# Reading the interface of a minibinder for a LytR/CpsA/Psr domain

The target is a LytR/CpsA/Psr regulator C-terminal domain-containing protein from Litorihabitans aurantiacus, possibly just one domain of it. The site spans helical surface, an adjoining loop and the end of the chain, mixing nonpolar and acidic residues.

Target sequence: MRVLNGASVQGLAGRVGEVVSGDGWTTVVPGNYTSPQPQVSTIFYNNEDLLDEAQALGALLGIEPITELADVPTITVVLRPDFQE

The starting binder has 92 residues: SRNLRFGMFFFNALKDLGVPLGKEGLRSLAKEGKKFRKIMKSSKSREEKLAKMKAIVAKDKELSKNRDLIFEALERGFDALEAADAAAAANN

This is the structural model for those sequences.
């Protein structure tokens, strides 16, 4: 899965990735998010079989938008300025 | 962040206690978890924070179905957070 920093907060994706890894999610890759949309923190998944996992991740992180998007390579957490650590 | 770590400890406690959360339970937990994060940011005592969180759980249609187990998970979340704080302080 990917955790992408779209909030301009130094090190945010790495810190969120560490918490998620500590809860048993594997292969967490932090990165930066440069697109203007979405403007709120959102979890993307690329097929129906991952919906339950994406919802559990939303419950862990307090992120409500869970959106299917075929173009993401894996479950992708986009962090925006609305996200509170 | 300590507030995210509380969320992790709480979620792990829910799993350890076997709380039966379906799709609707997970949605409710994401919604109420945002409120829990706000409460954690406050300067209130653990006891005041717990009371506020328990009240939120008791009023939520889905979470209240398992309120006693979720109350226990909240307590375990604070216990684990305090243990982590104590370990960090001992290393300084």
């Amino acid at each position: 899965m990917r955790v992408l920093n779209g909030a301009s907060v130094q090190g945010l994706a790495g810190r969120v990735g560490e918490v998620v890894s500590g809860d048993g999610w594997t292969t967490v890759v932090p990165g930066n998010y440069t697109s203007p949309q979405p403007q709120v923190s959102t979890i993307f998944y690329n097929n129906e079989d991952l919906l339950d996992e994406a919802q559990a991740l939303g419950a862990l992180l307090g992120i409500e938008p869970i959106t299917e998007l075929a173009d993401v390579p894996t479950i992708t957490v986009v962090l925006r300025p609305d996200f509170q650590e | 962040s300590r507030n995210l770590r509380f969320g992790m400890f709480f979620f792990n406690a829910l799993k350890d206690l076997g709380v039966p959360l379906g799709k609707e339970g997970l949605r409710s937990l994401a919604k109420e978890g945002k409120k829990f994060r706000k409460i954690m940011k406050s300067s209130k005592s653990r006891e005041e924070k717990l009371a506020k969180m328990k009240a939120i759980v008791a009023k939520d249609k889905e979470l209240s179905k398992n309120r006693d187990l979720i109350f226990e998970a909240l307590e375990r979340g604070f216990d684990a957070l305090e243990a982590a704080d104590a370990a960090a302080a001992a290393n300084n």

All structures here are models, and every effect on binding is computed from them rather than measured. Each candidate is made by editing the incumbent, the best binder so far, and is compared with it.

## Candidate 1

Binder Lys38, in helix 2, grazes target Gln84, while Ala86, in helix 4, has no lasting target contact. What do K38A and A86E do?

The pair is predicted to improve binding, and this candidate becomes the incumbent. Ala38 still grazes Gln84, Glu86 stays clear of the target, and binder Arg37 gains contact with target Glu85. These small changes neither explain the gain nor show which edit causes it.

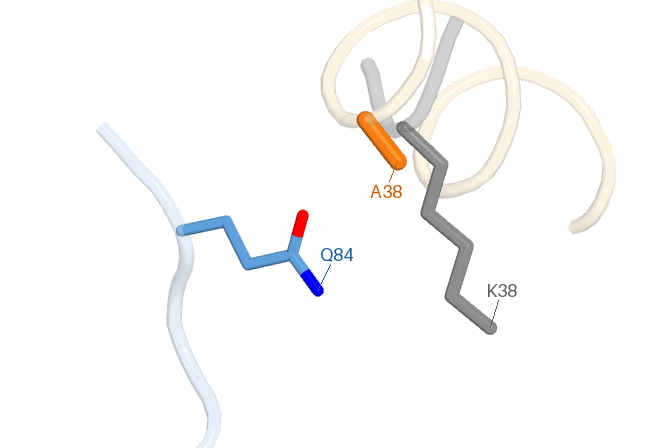
K38A beside target Gln84, with the old side chain gray, the new one orange and target residues blue. Throughout, dashed lines are the polar contacts of just the one model drawn; the text follows the consensus of the predictions, so the two can differ.

## Candidate 2

In binder helix 1, Met8 rests against target Val19, Gly22 and Asp23, and Lys15 forms a salt bridge with Asp23. How do M8N and K15Y fare?

Computed binding goes down sharply, and no reliable placement emerges. Asparagine is shorter and more polar than methionine, and tyrosine lacks lysine's charge, so either edit could loosen this helix's hold.

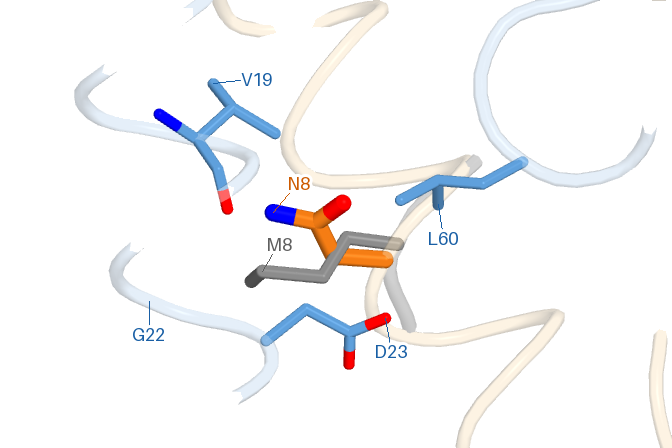
M8N overlaid on the earlier pose, near target Val19, Gly22, Asp23 and Leu60.

## Candidate 3

In binder helix 2, Arg27 brushes target Gln55, and Lys41 brushes target Gln84 and Glu85. What follows from R27Y and K41L?

Together they are predicted to be strongly deleterious, leaving the pose uncertain. Such light contacts explain little, though losing positive charge against an acidic target may matter.

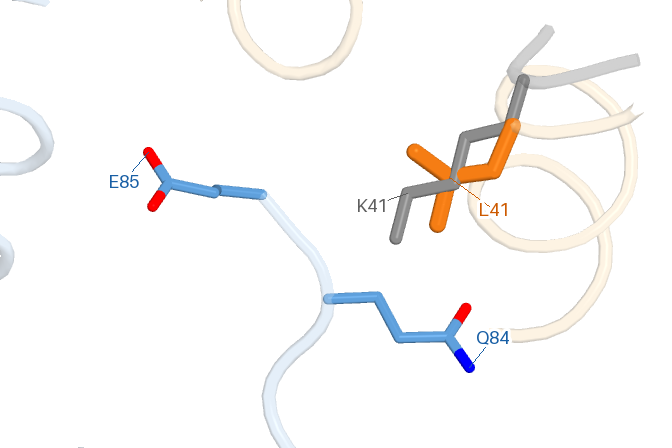
K41L beside target Gln84 and Glu85.

## Candidate 4

Binder Leu4, in helix 1, nestles against target Val16, Val19 and Phe83, while Lys31, in helix 2, lies against target Glu64. What is the effect of L4P and K31G?

They are predicted to impair binding severely, and the binder cannot be placed with confidence. Both edits remove a contacting side chain, and both proline and glycine tend to destabilize helices, so either could be responsible.

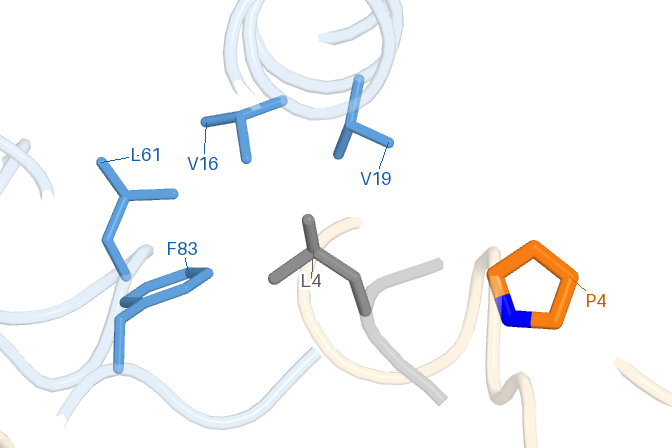
L4P overlaid on the earlier pose, near target Val16, Val19, Leu61 and Phe83.

## Candidate 5

Binder Met8 covers target Val19, Gly22 and Asp23. Arg37, in helix 2, hydrogen-bonds to the backbone of target Leu61 and Gln84 and leans on Gln84 and Glu85. What happens with M8I and R37K?

Computed binding goes down. The pose shifts, with Ile8 meeting target Met1, Val28 and Leu61, and Lys37 touching target Leu61 and Gly62. Binder Asn12 and Lys15 lose their bonds to target Asp23, and binder Lys23 leaves target Gln55. Lysine may be unable to bridge backbone groups as arginine does, but the branched isoleucine could also contribute.

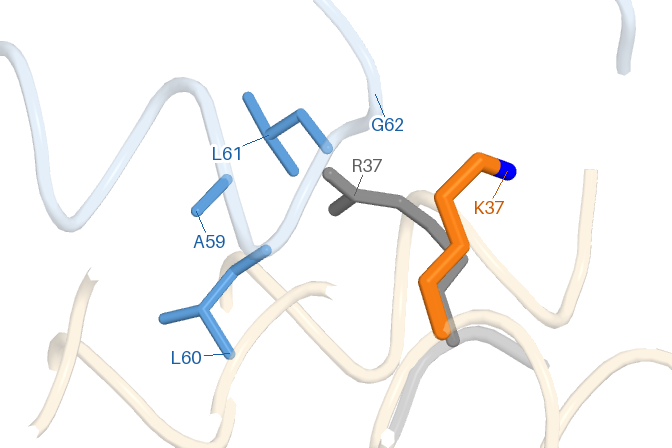
R37K near target Ala59, Leu60, Leu61 and Gly62, with the old binder overlaid on the new pose.

## Candidate 6

Binder Ala30, in helix 2, sits against target Glu64. What does A30F do on its own?

It is predicted to be highly deleterious, and no dependable pose is found. An aromatic ring probably needs more room than this close approach to the target loop allows.

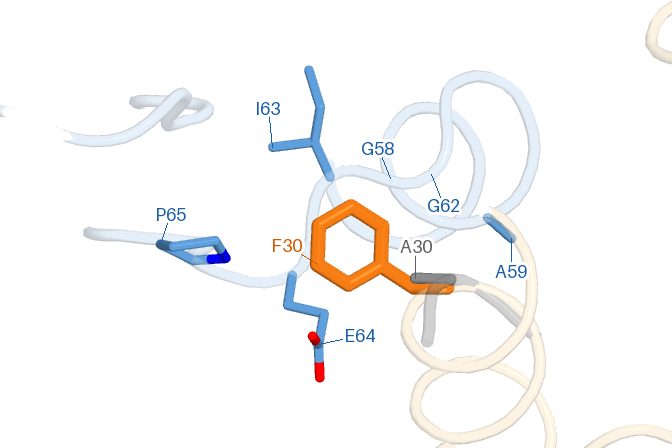
A30F overlaid on the earlier pose, near target Gly58, Ala59, Gly62, Ile63, Glu64 and Pro65.

## Candidate 7

Binder Met8 lies over target Val19, Gly22 and Asp23, and Asn12, a turn along helix 1, hydrogen-bonds to Asp23. How does a candidate with M8H and N12V compare?

Computed binding falls steeply, with the docking left unresolved. Histidine is more rigid and polar than methionine, and valine's side chain cannot hydrogen-bond, so both are plausible causes.

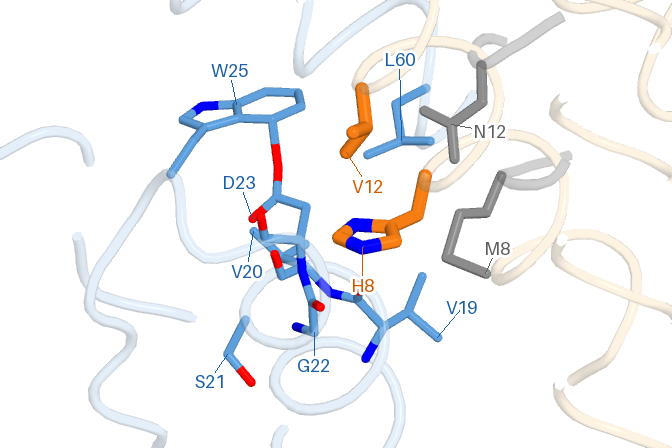
M8H and N12V near target Val19, Gly22, Asp23, Trp25 and Leu60.

## Candidate 8

Binder Arg37 bonds to the backbone of target Leu61 and Gln84, while Lys41 skims target Gln84 and Glu85. What comes of R37A and K41N?

The pair is predicted to impair binding, and the pose becomes unreliable. Alanine cannot supply arginine's hydrogen bonds, and both edits remove positive charge near the target's acidic end. Their separate effects are unknown.

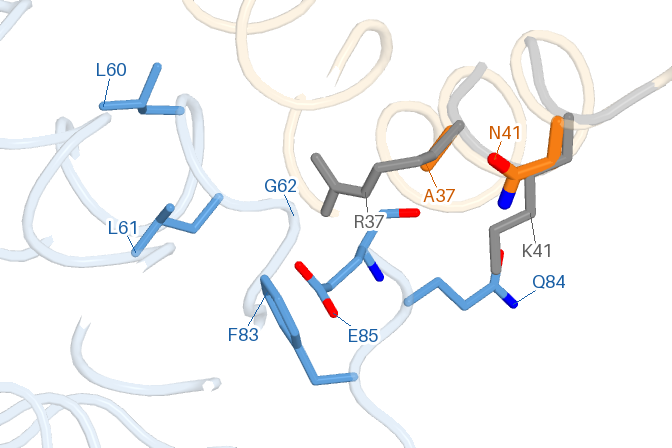
R37A and K41N overlaid on the earlier pose, near target Leu61, Gly62, Phe83, Gln84 and Glu85.

## Candidate 9

Ser1, at the binder's tip, touches target Glu85, and Arg5, in helix 1, just reaches target Val19. What do S1V and R5Q bring?

They are predicted to be strongly deleterious, with no trustworthy placement. The old contacts hardly account for so large a drop, though a lost charge or a poorer start to the helix might.

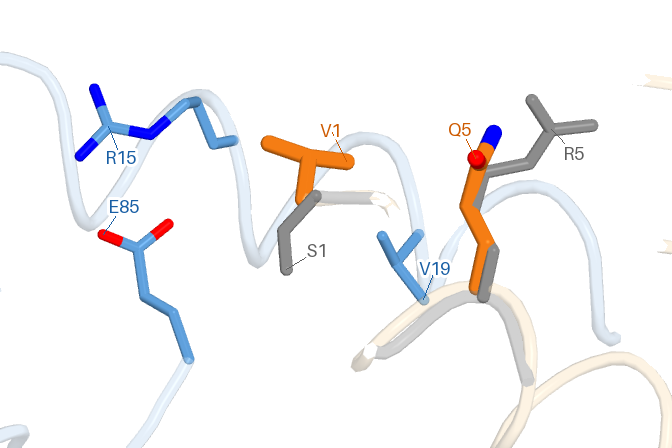
S1V and R5Q near target Arg15, Val19 and Glu85.

## Candidate 10

Binder Leu4 contacts target Val16, Val19 and Phe83, and binder Ala30 abuts target Glu64. Which way do L4N and A30I move binding?

Computed binding goes far down, and the binder's position is uncertain. Asparagine brings a polar amide to a greasy patch, while isoleucine may crowd the loop, as phenylalanine seems to.

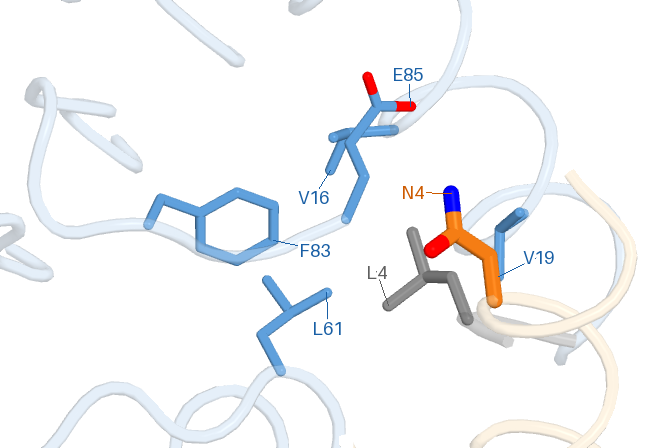
L4N overlaid on the earlier pose, near target Val16, Val19, Leu61, Phe83 and Glu85.

## Candidate 11

Binder Gly33 lies within helix 2 and makes no consistent target contact. What does G33A change?

It is predicted to be beneficial, and the edit is carried into a new incumbent. Ala33 lightly touches target Ala59 and Gly62, and binder Arg37 gains target Phe83, although binder Ser1 and Phe11 lose contact with target Glu85 and Leu60, respectively. The added methyl group probably steadies the helix and may fill a small gap.

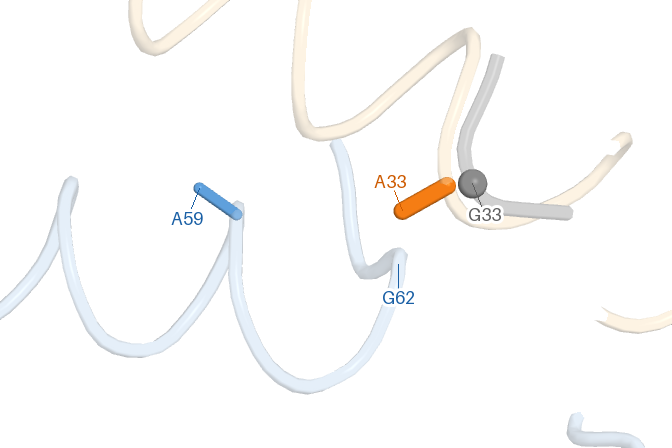
G33A beside target Ala59 and Gly62.

## Candidate 12

Binder Leu4 now touches target Val16, Val19, Phe83 and Glu85, while Leu26, in helix 2, rests on target Gln55. How do L4M and L26K perform?

They are predicted to impair binding greatly, and no clear pose remains. Methionine is nonpolar but differently shaped, and lysine adds charge where leucine sat against the target. Either might spoil the fit.

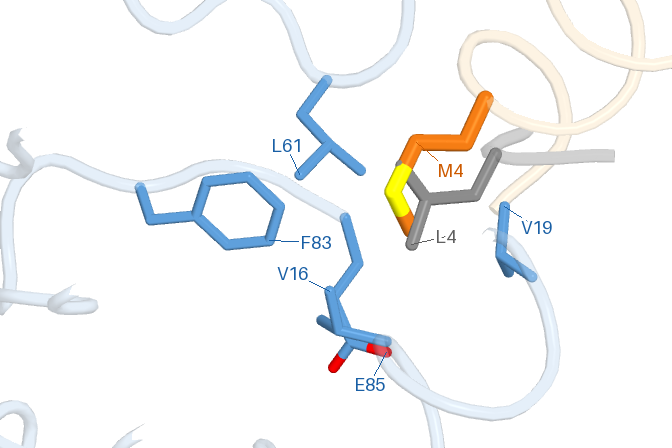
L4M near target Val16, Val19, Leu61, Phe83 and Glu85.

## Candidate 13

Binder Met8 meets target Val19, Gly22 and Asp23, and binder Lys41 lies at the fringe of target Gln84 and Glu85. What results from M8I with K41A?

Computed binding goes down. Ile8 touches target Val19, Asp23 and Leu60 but not Gly22, Ala41 has no lasting contact, and binder Phe11 regains Leu60. Isoleucine may follow the surface less well than methionine, or the missing lysine may matter, since M8I is never tried alone.

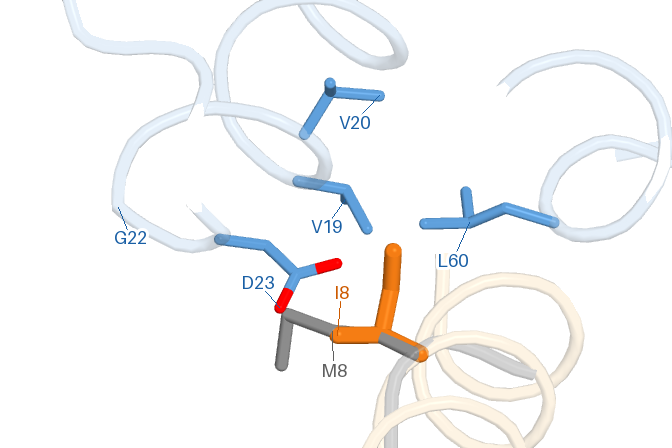
M8I near target Val19, Val20, Gly22, Asp23 and Leu60.

## Candidate 14

Binder Arg37 hydrogen-bonds to the backbone of target Leu61 and Gln84 and lies along Phe83 and Glu85. What is the effect of R37I?

This single edit is predicted to be severely deleterious, and the model finds no convincing arrangement. Isoleucine lacks arginine's reach, charge and side-chain hydrogen-bond donors, which likely tie the binder to both the target's loop region and its tail.

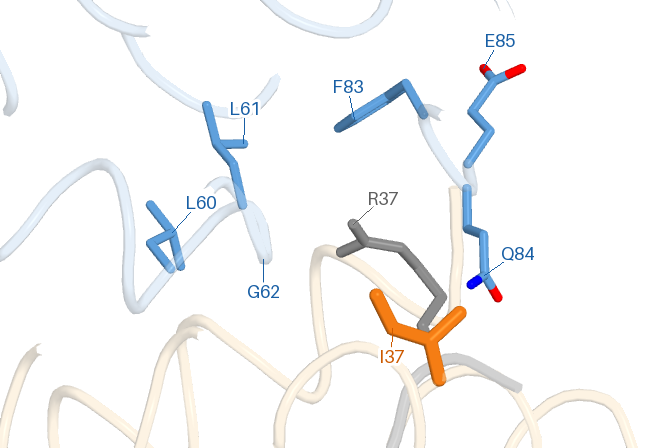
R37I near target Leu60, Leu61, Gly62, Phe83, Gln84 and Glu85.

## Candidate 15

Binder Phe11, in helix 1, covers target Ala56 and Ala59, and Arg37 holds the backbone of target Leu61 and Gln84. What do F11G and R37H do?

Computed binding drops sharply, leaving the pose in doubt. Glycine removes a broad nonpolar contact, and histidine is probably too short to replace arginine. The loss cannot be divided between them.

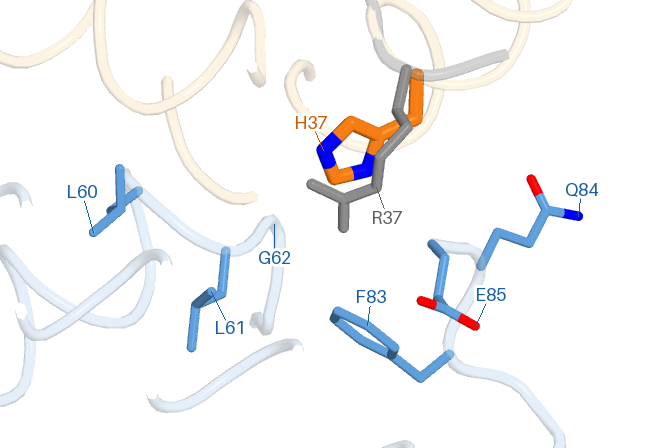
R37H overlaid on the earlier pose, near target Leu61, Gly62, Phe83, Gln84 and Glu85.

## Candidate 16

Binder Lys34, in helix 2, touches target Gly62 and forms a salt bridge with target Glu64. How does K34R fare?

It is predicted to impair binding heavily. The pose shifts and Arg34 has no stable target contact. Binder Leu4 and Met8 leave target Val19, and Met8 trades target Asp23 for Leu61, while binder Ser1 and Phe10 pick up target Glu85 and Leu60, respectively. The charge is unchanged, so arginine's bulkier tip may be the problem.

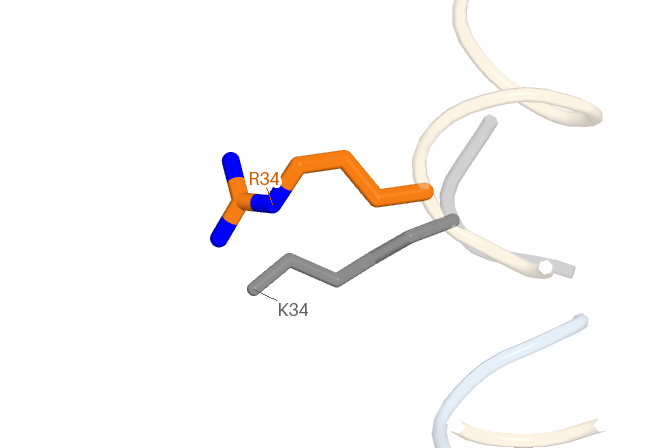
K34R with the old binder overlaid on the new pose and no target residue close enough to draw.

## Candidate 17

Binder Asn3, at the start of helix 1, makes glancing contact with target Glu85. What follows from N3K?

Computed binding goes down markedly. Lys3 lies against Glu85 and hydrogen-bonds to the backbone of target Gln84 and Glu85, but the binder adopts a different pose. The new bonds may come at the expense of a better overall fit.

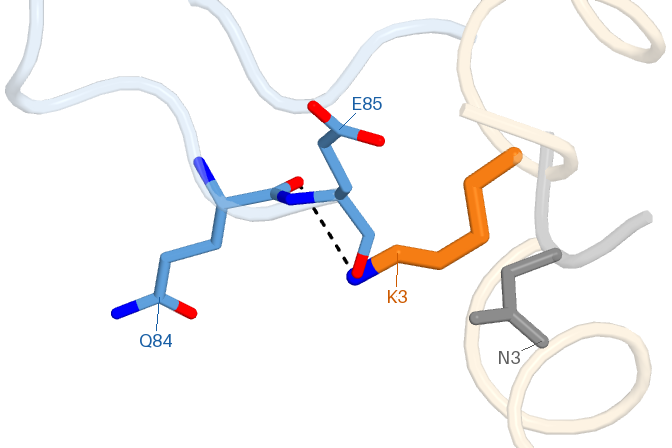
N3K beside target Gln84 and Glu85.

## Candidate 18

Binder Lys41 only brushes target Gln84 and Glu85, and Ala55, in helix 3, has no regular target contact. What is the result of K41R and A55E?

The pair is predicted to improve binding, and both edits are kept. Arg41 hydrogen-bonds to the backbone of target Gln84 and Glu85, also bonding to and resting against Gln84 itself, while binder Glu55 stays off the target. Binder Ser1 and Phe11 regain target Glu85 and Leu60, respectively, and binder Lys34 loses target Gly62 and its salt bridge with Glu64. Arginine's new bonds are the likeliest explanation, though neither edit is tried alone.

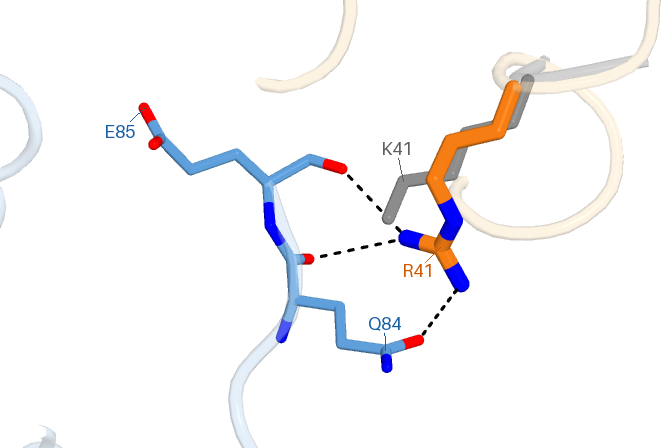
K41R beside target Gln84 and Glu85.

## The final design

The best design overall is candidate 18, carrying K38A, A86E, G33A, K41R and A55E. Its interface is modelled with confidence, and it is predicted to bind far better than the starting binder.

Final sequence: SRNLRFGMFFFNALKDLGVPLGKEGLRSLAKEAKKFRAIMRSSKSREEKLAKMKEIVAKDKELSKNRDLIFEALERGFDALEAADEAAAANN

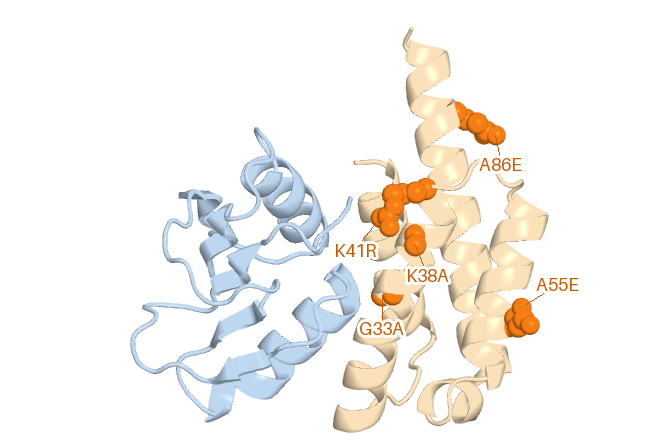
The final complex, with the target pale blue, the binder pale orange and side chains that differ from the start as orange spheres.

## What the predictions favor

On binder helix 1, the predictions favor nonpolar side chains: Leu4 against target Val19 and Phe83, Met8 across target Val19 and Gly22, and Phe11 over target Ala56, Ala59 and Leu60. Binder Asn12 and Lys15 add a hydrogen bond and a salt bridge to target Asp23. These preferences are tentative because the edits at these positions all come in pairs.

On helix 2, they favor leucines at 26 and 29 against target Gln55 and Ala59, and small alanines at 30 and 33 beside the target loop. Arginine at 37 appears central, bonding to the backbone of target Leu61 and Gln84, and arginine at 41 probably extends that hold to Glu85.

They disfavor bulk at binder position 30, replacing Arg37, and, less certainly, polar or helix-breaking residues in the nonpolar contacts. K34R and N3K are also best avoided: conserving a charge or adding local hydrogen bonds can still lower computed binding when the whole binder moves.